Substitutions in a minibinder against a VWFA domain

A methionine near the end of the target chain marks the site examined here. It shares a helix with leucines, a proline and an alanine, and charged residues lie nearby. The target is a VWFA domain-containing protein from Clupeocephala, and the sequence shown may be a single domain of it.

Target sequence: MCREIPLELVFVIDSSESVGPENFEVVKDFVNAIIDQFTVSQEASRIGVVHYSHLNTVVVDLQQQSSREEIKAAVRAMPYLGEGTFTGSAMLQARKVFRDSRPHVRKVAVVLTNVLLDQRDLVQFKETASENHAEGIEVLIIGVVKKTDPLYEEFLSEMKTVASDPKEEHVYIIDDFLLLPAIVMRNKMC

Starting design: GRRREREELRAVRARQAARVRRWMRRNPEGDPSPEVIAEFERLVQELRREFEEAAAAVERRAQ

The two are predicted to dock like this:
Amino acid sequence: MCREIPLELVFVIDSSESVGPENFEVVKDFVNAIIDQFTVSQEASRIGVVHYSHLNTVVVDLQQQSSREEIKAAVRAMPYLGEGTFTGSAMLQARKVFRDSRPHVRKVAVVLTNVLLDQRDLVQFKETASENHAEGIEVLIIGVVKKTDPLYEEFLSEMKTVASDPKEEHVYIIDDFLLLPAIVMRNKMC
Amino acid sequence: GRRREREELRAVRARQAARVRRWMRRNPEGDPSPEVIAEFERLVQELRREFEEAAAAVERRAQ
């Protein structure tokens, strides 16, 4: 087990059209592989999961007294939504989940996305990013995008807006969903 | 059609994900060596090429 110090860990998982149902299964495997690296209990690591596309859902709440296996089953059961990308609204939902966090416990949000957010959500995105940083919510972002993508630089700029400082420790860019296990192997949250 | 194409590519990705899971089970150690990481990266490059070929074949049939 990688960390004995208590942790509040919330996954914010993109299920928009660009991800695709095939890659969404890889994402669920990744989330569950990360969860396996922690001691899950009310006294150690508590897990939250927010699933989003055009709308968002709290799949697992921090106060939920679920076993690791129950949480992993809930993650595996998430349907692929295949709609818009309202990342800002999803981050606001994650912030609401953290309202139930334990005092003086490290709060980490892991955001996984492969596409620019819907512009209708831009104001919410910027406001929530600022509020998360001010409230001590540590935001790690995993972006799945090829450097050859014409929107690469705009996507990178978006990710850096939401990620905590220093950015080199909180922004992870990979170019294929199948590379997600490399992030598991180097789990810096430990 | 389009539905059949998506199902075909989904099957390829599912087999690839299974190969990655098997690799992970055979390499359970946290903090793996650079050699283990390089082996994984080679596996992923092979799977990427396989998927690109499958996608290209689907596209050729749609023409």

The binder has 63 residues, with two helices joined by a loop, and at the outset it has no reliably predicted placement on the target. All structures and binding outcomes below are computed, not measured. Each step alters the working design, meaning the best so far, and is compared with it.

Step 1. Per the model, changing glutamine 16 to methionine in the binder's first helix probably leaves recognition of the target about the same. The substitution trades a polar amide for a flexible nonpolar chain, but neither version settles into a dependable position, so there are no contacts to compare. Gln16 stays.

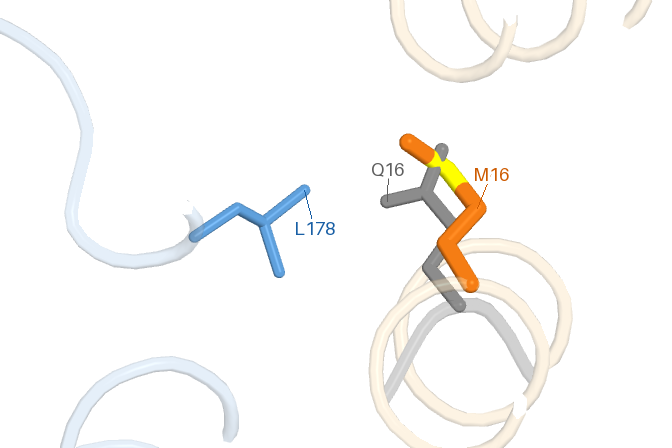
Glutamine 16 to methionine beside target Leu178, with the old side chain in gray, the new one in orange and the target in blue. The close-ups each come from a single predicted structure, whose polar contacts are dashed; the description keeps to bonds found in a majority of the models.

Step 2. With arginine 10 changed to histidine in the first helix and glycine 30 to proline in the loop, predicted binding improves. The binder now takes up a defined position. His10 rests against target Pro21 and Glu22 and hydrogen bonds to the latter. Pro30 makes no lasting contact, though proline may stiffen the loop. The gain cannot be assigned to either substitution alone, and both are carried forward.

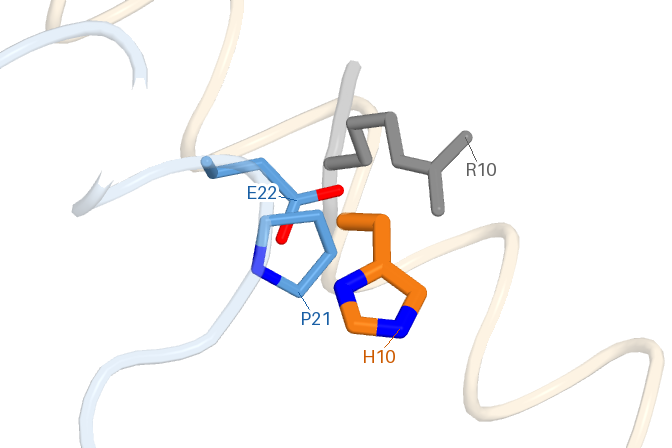
Arginine 10 to histidine, with target Pro21 and Glu22.

Step 3. Changing arginine 26 to aspartate in the first helix places the design far above the working design in predicted binding. Neither side chain engages the target consistently, so the effect appears indirect. The binder's Pro30 backbone gains a hydrogen bond to target Lys188, Asp31 forms a salt bridge with that lysine, and Ile37 settles onto target Met185. Binder Arg21 loses its packing against target Asp29. Reversing a charge in this arginine-rich helix may help the adjoining loop approach the lysine. Asp26 is kept.

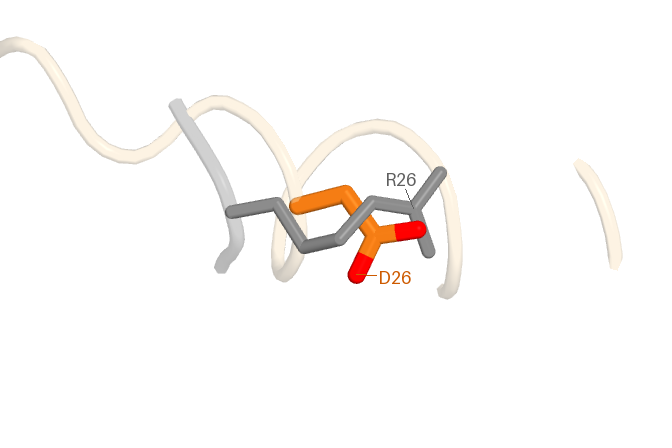
Arginine 26 to aspartate, with no target residue near enough to be drawn.

Step 4. Glutamate 41 to leucine, in the second helix, counts as a loss for predicted binding. The glutamate forms a salt bridge with target Arg186, whereas leucine only grazes Leu179, Ala182 and Arg186. The bridge from binder Asp31 to target Lys188 also disappears. Such light nonpolar contact probably cannot replace a charge pair, and Glu41 stays.

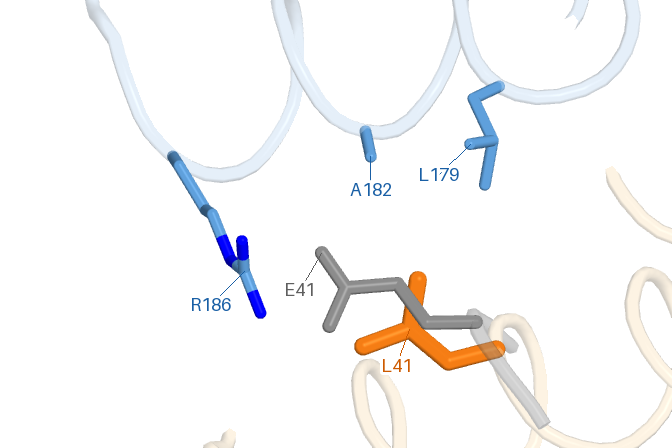
Glutamate 41 to leucine, with target Leu179, Ala182 and Arg186.

Step 5. According to the model, aspartate 31 to glutamine in the loop probably leaves recognition of the target intact. Asp31 pairs with target Lys188, while the neutral glutamine hydrogen bonds to the backbone of target Val184. The hydrogen bond from binder Pro30 to Lys188 is lost too. The even result suggests that the loop has more than one workable polar attachment. The working design retains Asp31.

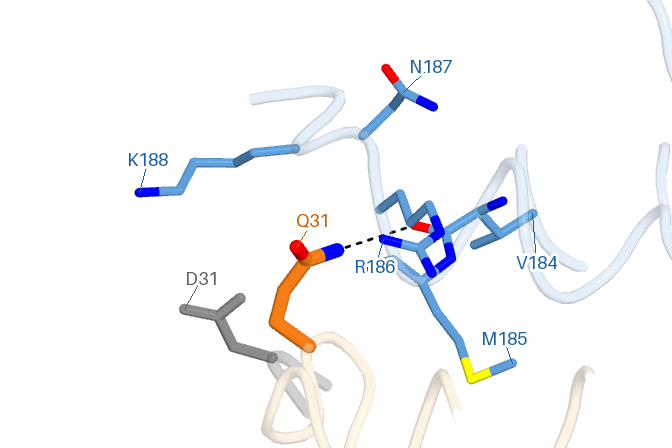
Aspartate 31 to glutamine, with the target stretch from Val184 to Lys188.

Step 6. When phenylalanine 40 in the second helix is changed to leucine, predicted binding gets much worse. The ring lies across target Leu179, Pro181, Ala182 and Met185, but leucine reaches only Pro181 and Ala182. Binder Met24 picks up contact with target Val184, while the loop loses both its links to Lys188. The smaller side chain seems unable to cover this broad nonpolar patch, and Phe40 stays.

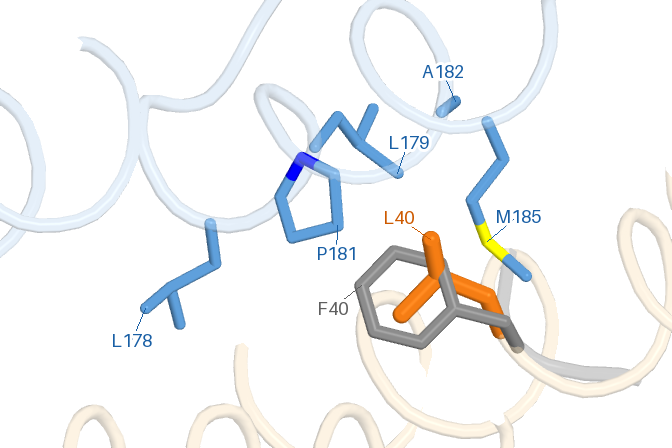
Phenylalanine 40 to leucine, with target Leu178, Leu179, Pro181, Ala182 and Met185.

Step 7. Arginine 48 to lysine, in the second helix, puts the design above the working design in modelled binding. Both residues form a salt bridge with target Asp175, and lysine also packs against Asp176. Its slimmer end may fit this acidic loop better than the broad guanidinium group. The gain comes even though binder Asp31 loses its bridge to target Lys188. Lys48 is carried forward.

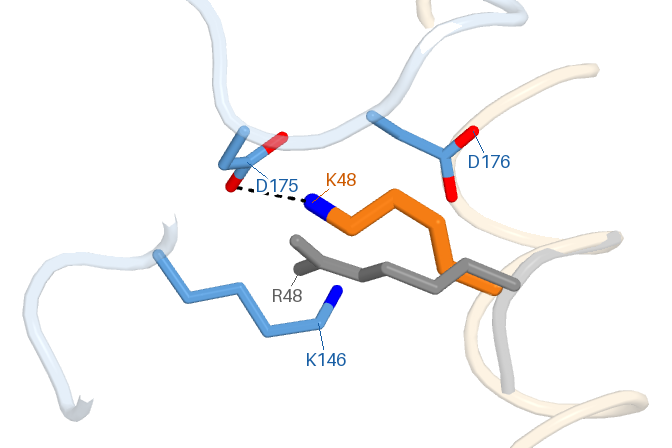
Arginine 48 to lysine, with target Lys146, Asp175 and Asp176.

Step 8. Histidine 10 to serine amounts to a setback for predicted binding. Serine keeps the hydrogen bond to target Glu22 but gives up the ring's packing against Pro21 and Glu22. A close approach of like charges, between binder Arg21 and target Arg76, also disappears without rescuing the design. Histidine therefore seems to contribute through shape as well as hydrogen bonding, and it stays.

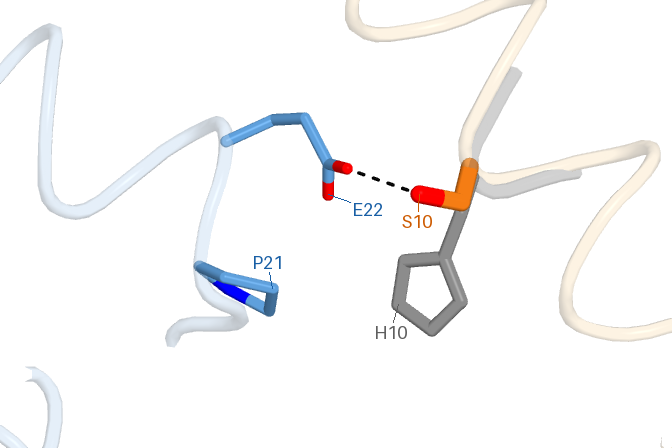
Histidine 10 to serine, with target Pro21 and Glu22.

Step 9. Per the model, glutamate 59 to alanine, late in the second helix, probably impairs recognition of the target. Neither residue holds a contact with it, and the only change elsewhere is that binder Arg21 moves away from the like charge of target Arg76. The contacts do not explain the result. Glu59 stays.

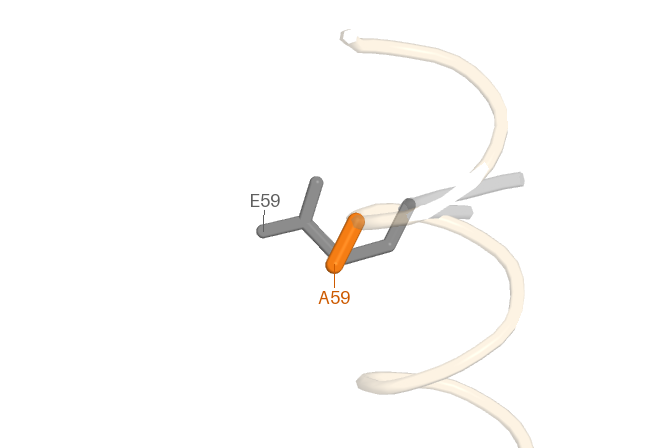
Glutamate 59 to alanine, with no target residue within drawing range.

Step 10. With glutamine 16 changed to tryptophan, predicted binding falls sharply. In the working design Gln16 just brushes target Leu178, whereas the tryptophan variant has no reliable placement at all. The bulky, rigid indole may not fit at this edge of the interface. The flexible methionine of step 1 made little difference, though in a design that itself lacked a defined position. Gln16 is retained.

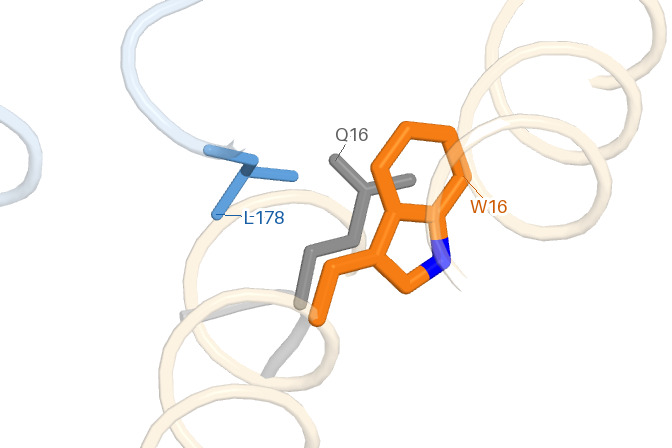
Glutamine 16 to tryptophan, with target Leu178.

Step 11. Isoleucine 37 to tyrosine, in the second helix, leaves the design far below the working design in computed binding. Both side chains lie against target Met185 and Arg186. Binder Val20 gains contact with target Pro181, and Phe40 with Leu179, but Glu41 loses its salt bridge to Arg186. The larger ring may disturb that charge pair, whose loss also accompanies the decline in step 4. Ile37 stays.

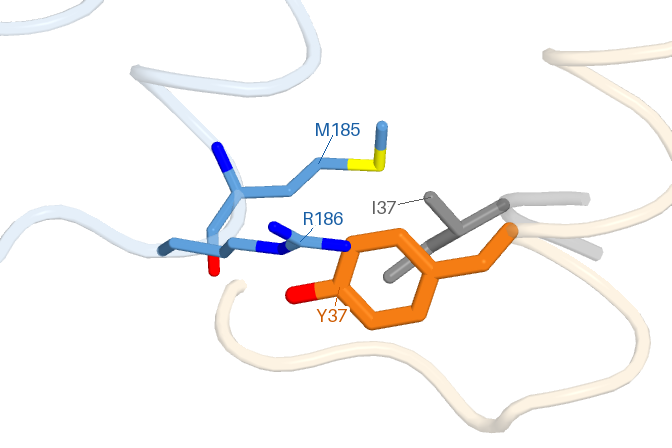
Isoleucine 37 to tyrosine, with target Met185 and Arg186.

Step 12. Valine 44 to tyrosine, in the second helix, registers as a loss for predicted binding. Tyrosine keeps valine's packing on target Leu178 and Leu179, and it adds packing and a hydrogen bond with Asp176. Elsewhere, binder Val20, Arg21 and Phe40 gain contact with target Pro181, Asp29 and Leu179, respectively, while His10, Ile37 and Phe40 lose contact with Pro21, Arg186 and Ala182. The scattered changes suggest that the extra bulk shifts the whole binder into a poorer fit. Val44 stays.

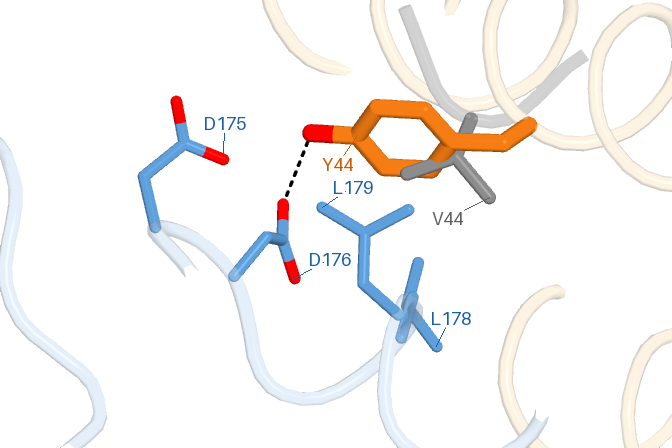
Valine 44 to tyrosine, with target Asp175, Asp176, Leu178 and Leu179.

Step 13. In the model, leucine 47 to tryptophan in the second helix probably impairs recognition of the target severely. Either residue rests on target Leu178. With tryptophan, binder Arg13 loses its hold on that leucine, while Gln16 gains contact with it, Val20 with Pro181 and Arg21 with Asp29. The indole probably crowds the side chains gathered around Leu178. Leu47 stays.

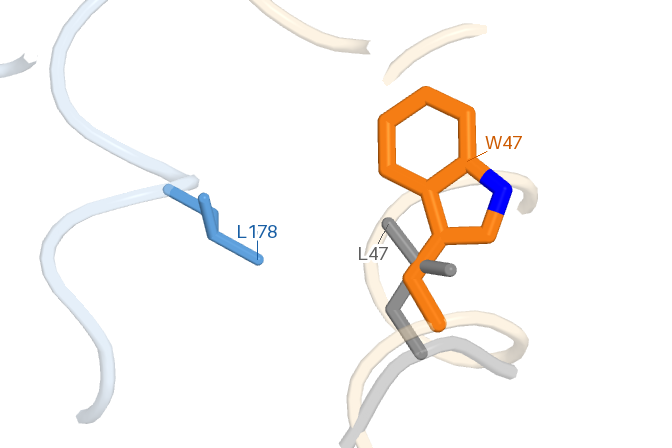
Leucine 47 to tryptophan, with target Leu178.

Step 14. When phenylalanine 40 to leucine is repeated, now with Lys48 present, predicted binding again gets much worse. Leucine keeps target Pro181 and Ala182 but misses Met185. Binder Ile37 and Glu41 both lose their contacts with target Arg186, and the like-charge approach of Arg21 to target Arg76 ends. Lost contact with Met185 is common to both attempts, which suggests that the ring's reach matters. Phe40 stays.

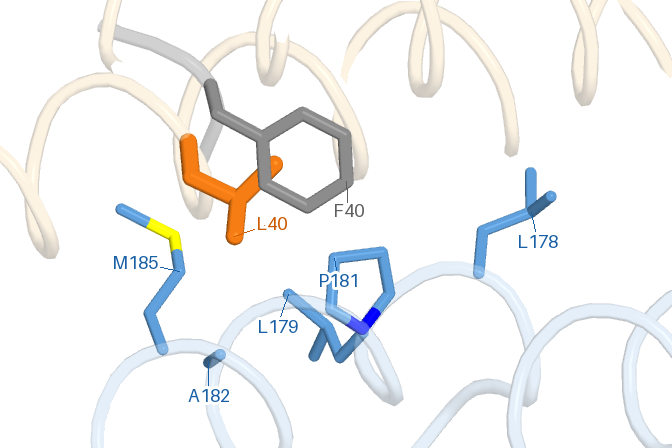
Phenylalanine 40 to leucine in the Lys48 design, with target Leu178, Leu179, Pro181, Ala182 and Met185.

Step 15. Alanine 17 to valine, in the first helix, lifts the design above the working design in predicted binding. Alanine makes only glancing contact with target Val26 and Leu178, whereas valine packs against Glu22 and Val26. Binder Arg21 also gains a salt bridge with target Glu25. The small branched side chain appears to fill a gap without crowding its neighbours. Val17 is kept.

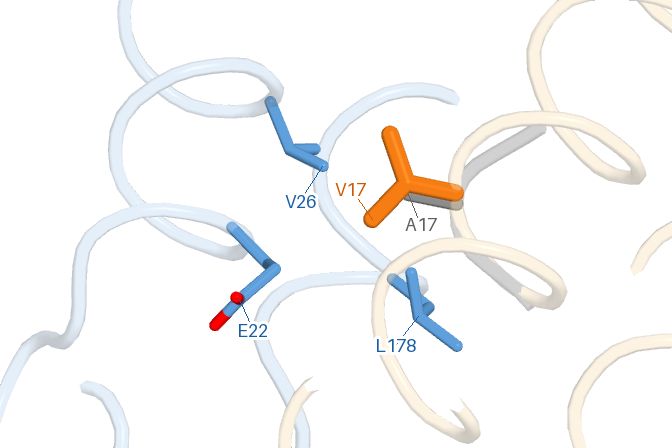
Alanine 17 to valine, with target Glu22, Val26 and Leu178.

The design from step 15 is the best overall. It differs from the start by His10, Val17, Asp26, Pro30 and Lys48, has a confidently modelled interface, and is predicted to bind far better.

Final design: GRRREREELHAVRARQVARVRRWMRDNPEPDPSPEVIAEFERLVQELKREFEEAAAAVERRAQ

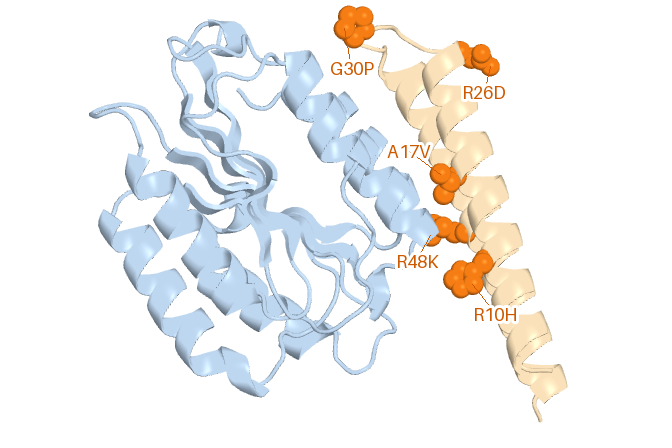
The whole final complex, with the target in pale blue, the binder in pale orange and the side chains that differ from the start as orange spheres.

The predictions favor a binder that covers the target's nonpolar stretch from Leu178 to Met185 with closely sized side chains. These are an aromatic ring at binder position 40 and aliphatic residues at 37, 44 and 47, supported by Val20, Trp23, Met24 and Pro32. Against the neighbouring target helix, which carries Pro21 to Val26, they favor histidine over serine at 10 and valine over alanine at 17.

Complementary charges surround this core. Binder Glu41 pairs with target Arg186, and position 48 pairs with Asp175, with lysine preferred to arginine. Binder Arg13 bridges to target Asp176, and Arg21 to Glu25 and Asp29, although neither arginine is tested by substitution. Position 31 accepts aspartate or glutamine. Away from direct contact, the predictions favor aspartate over arginine at 26 and glutamate over alanine at 59. They argue against shrinking Phe40 to leucine, making position 41 nonpolar, or placing large aromatics at 16, 37, 44 or 47, even where these add contacts.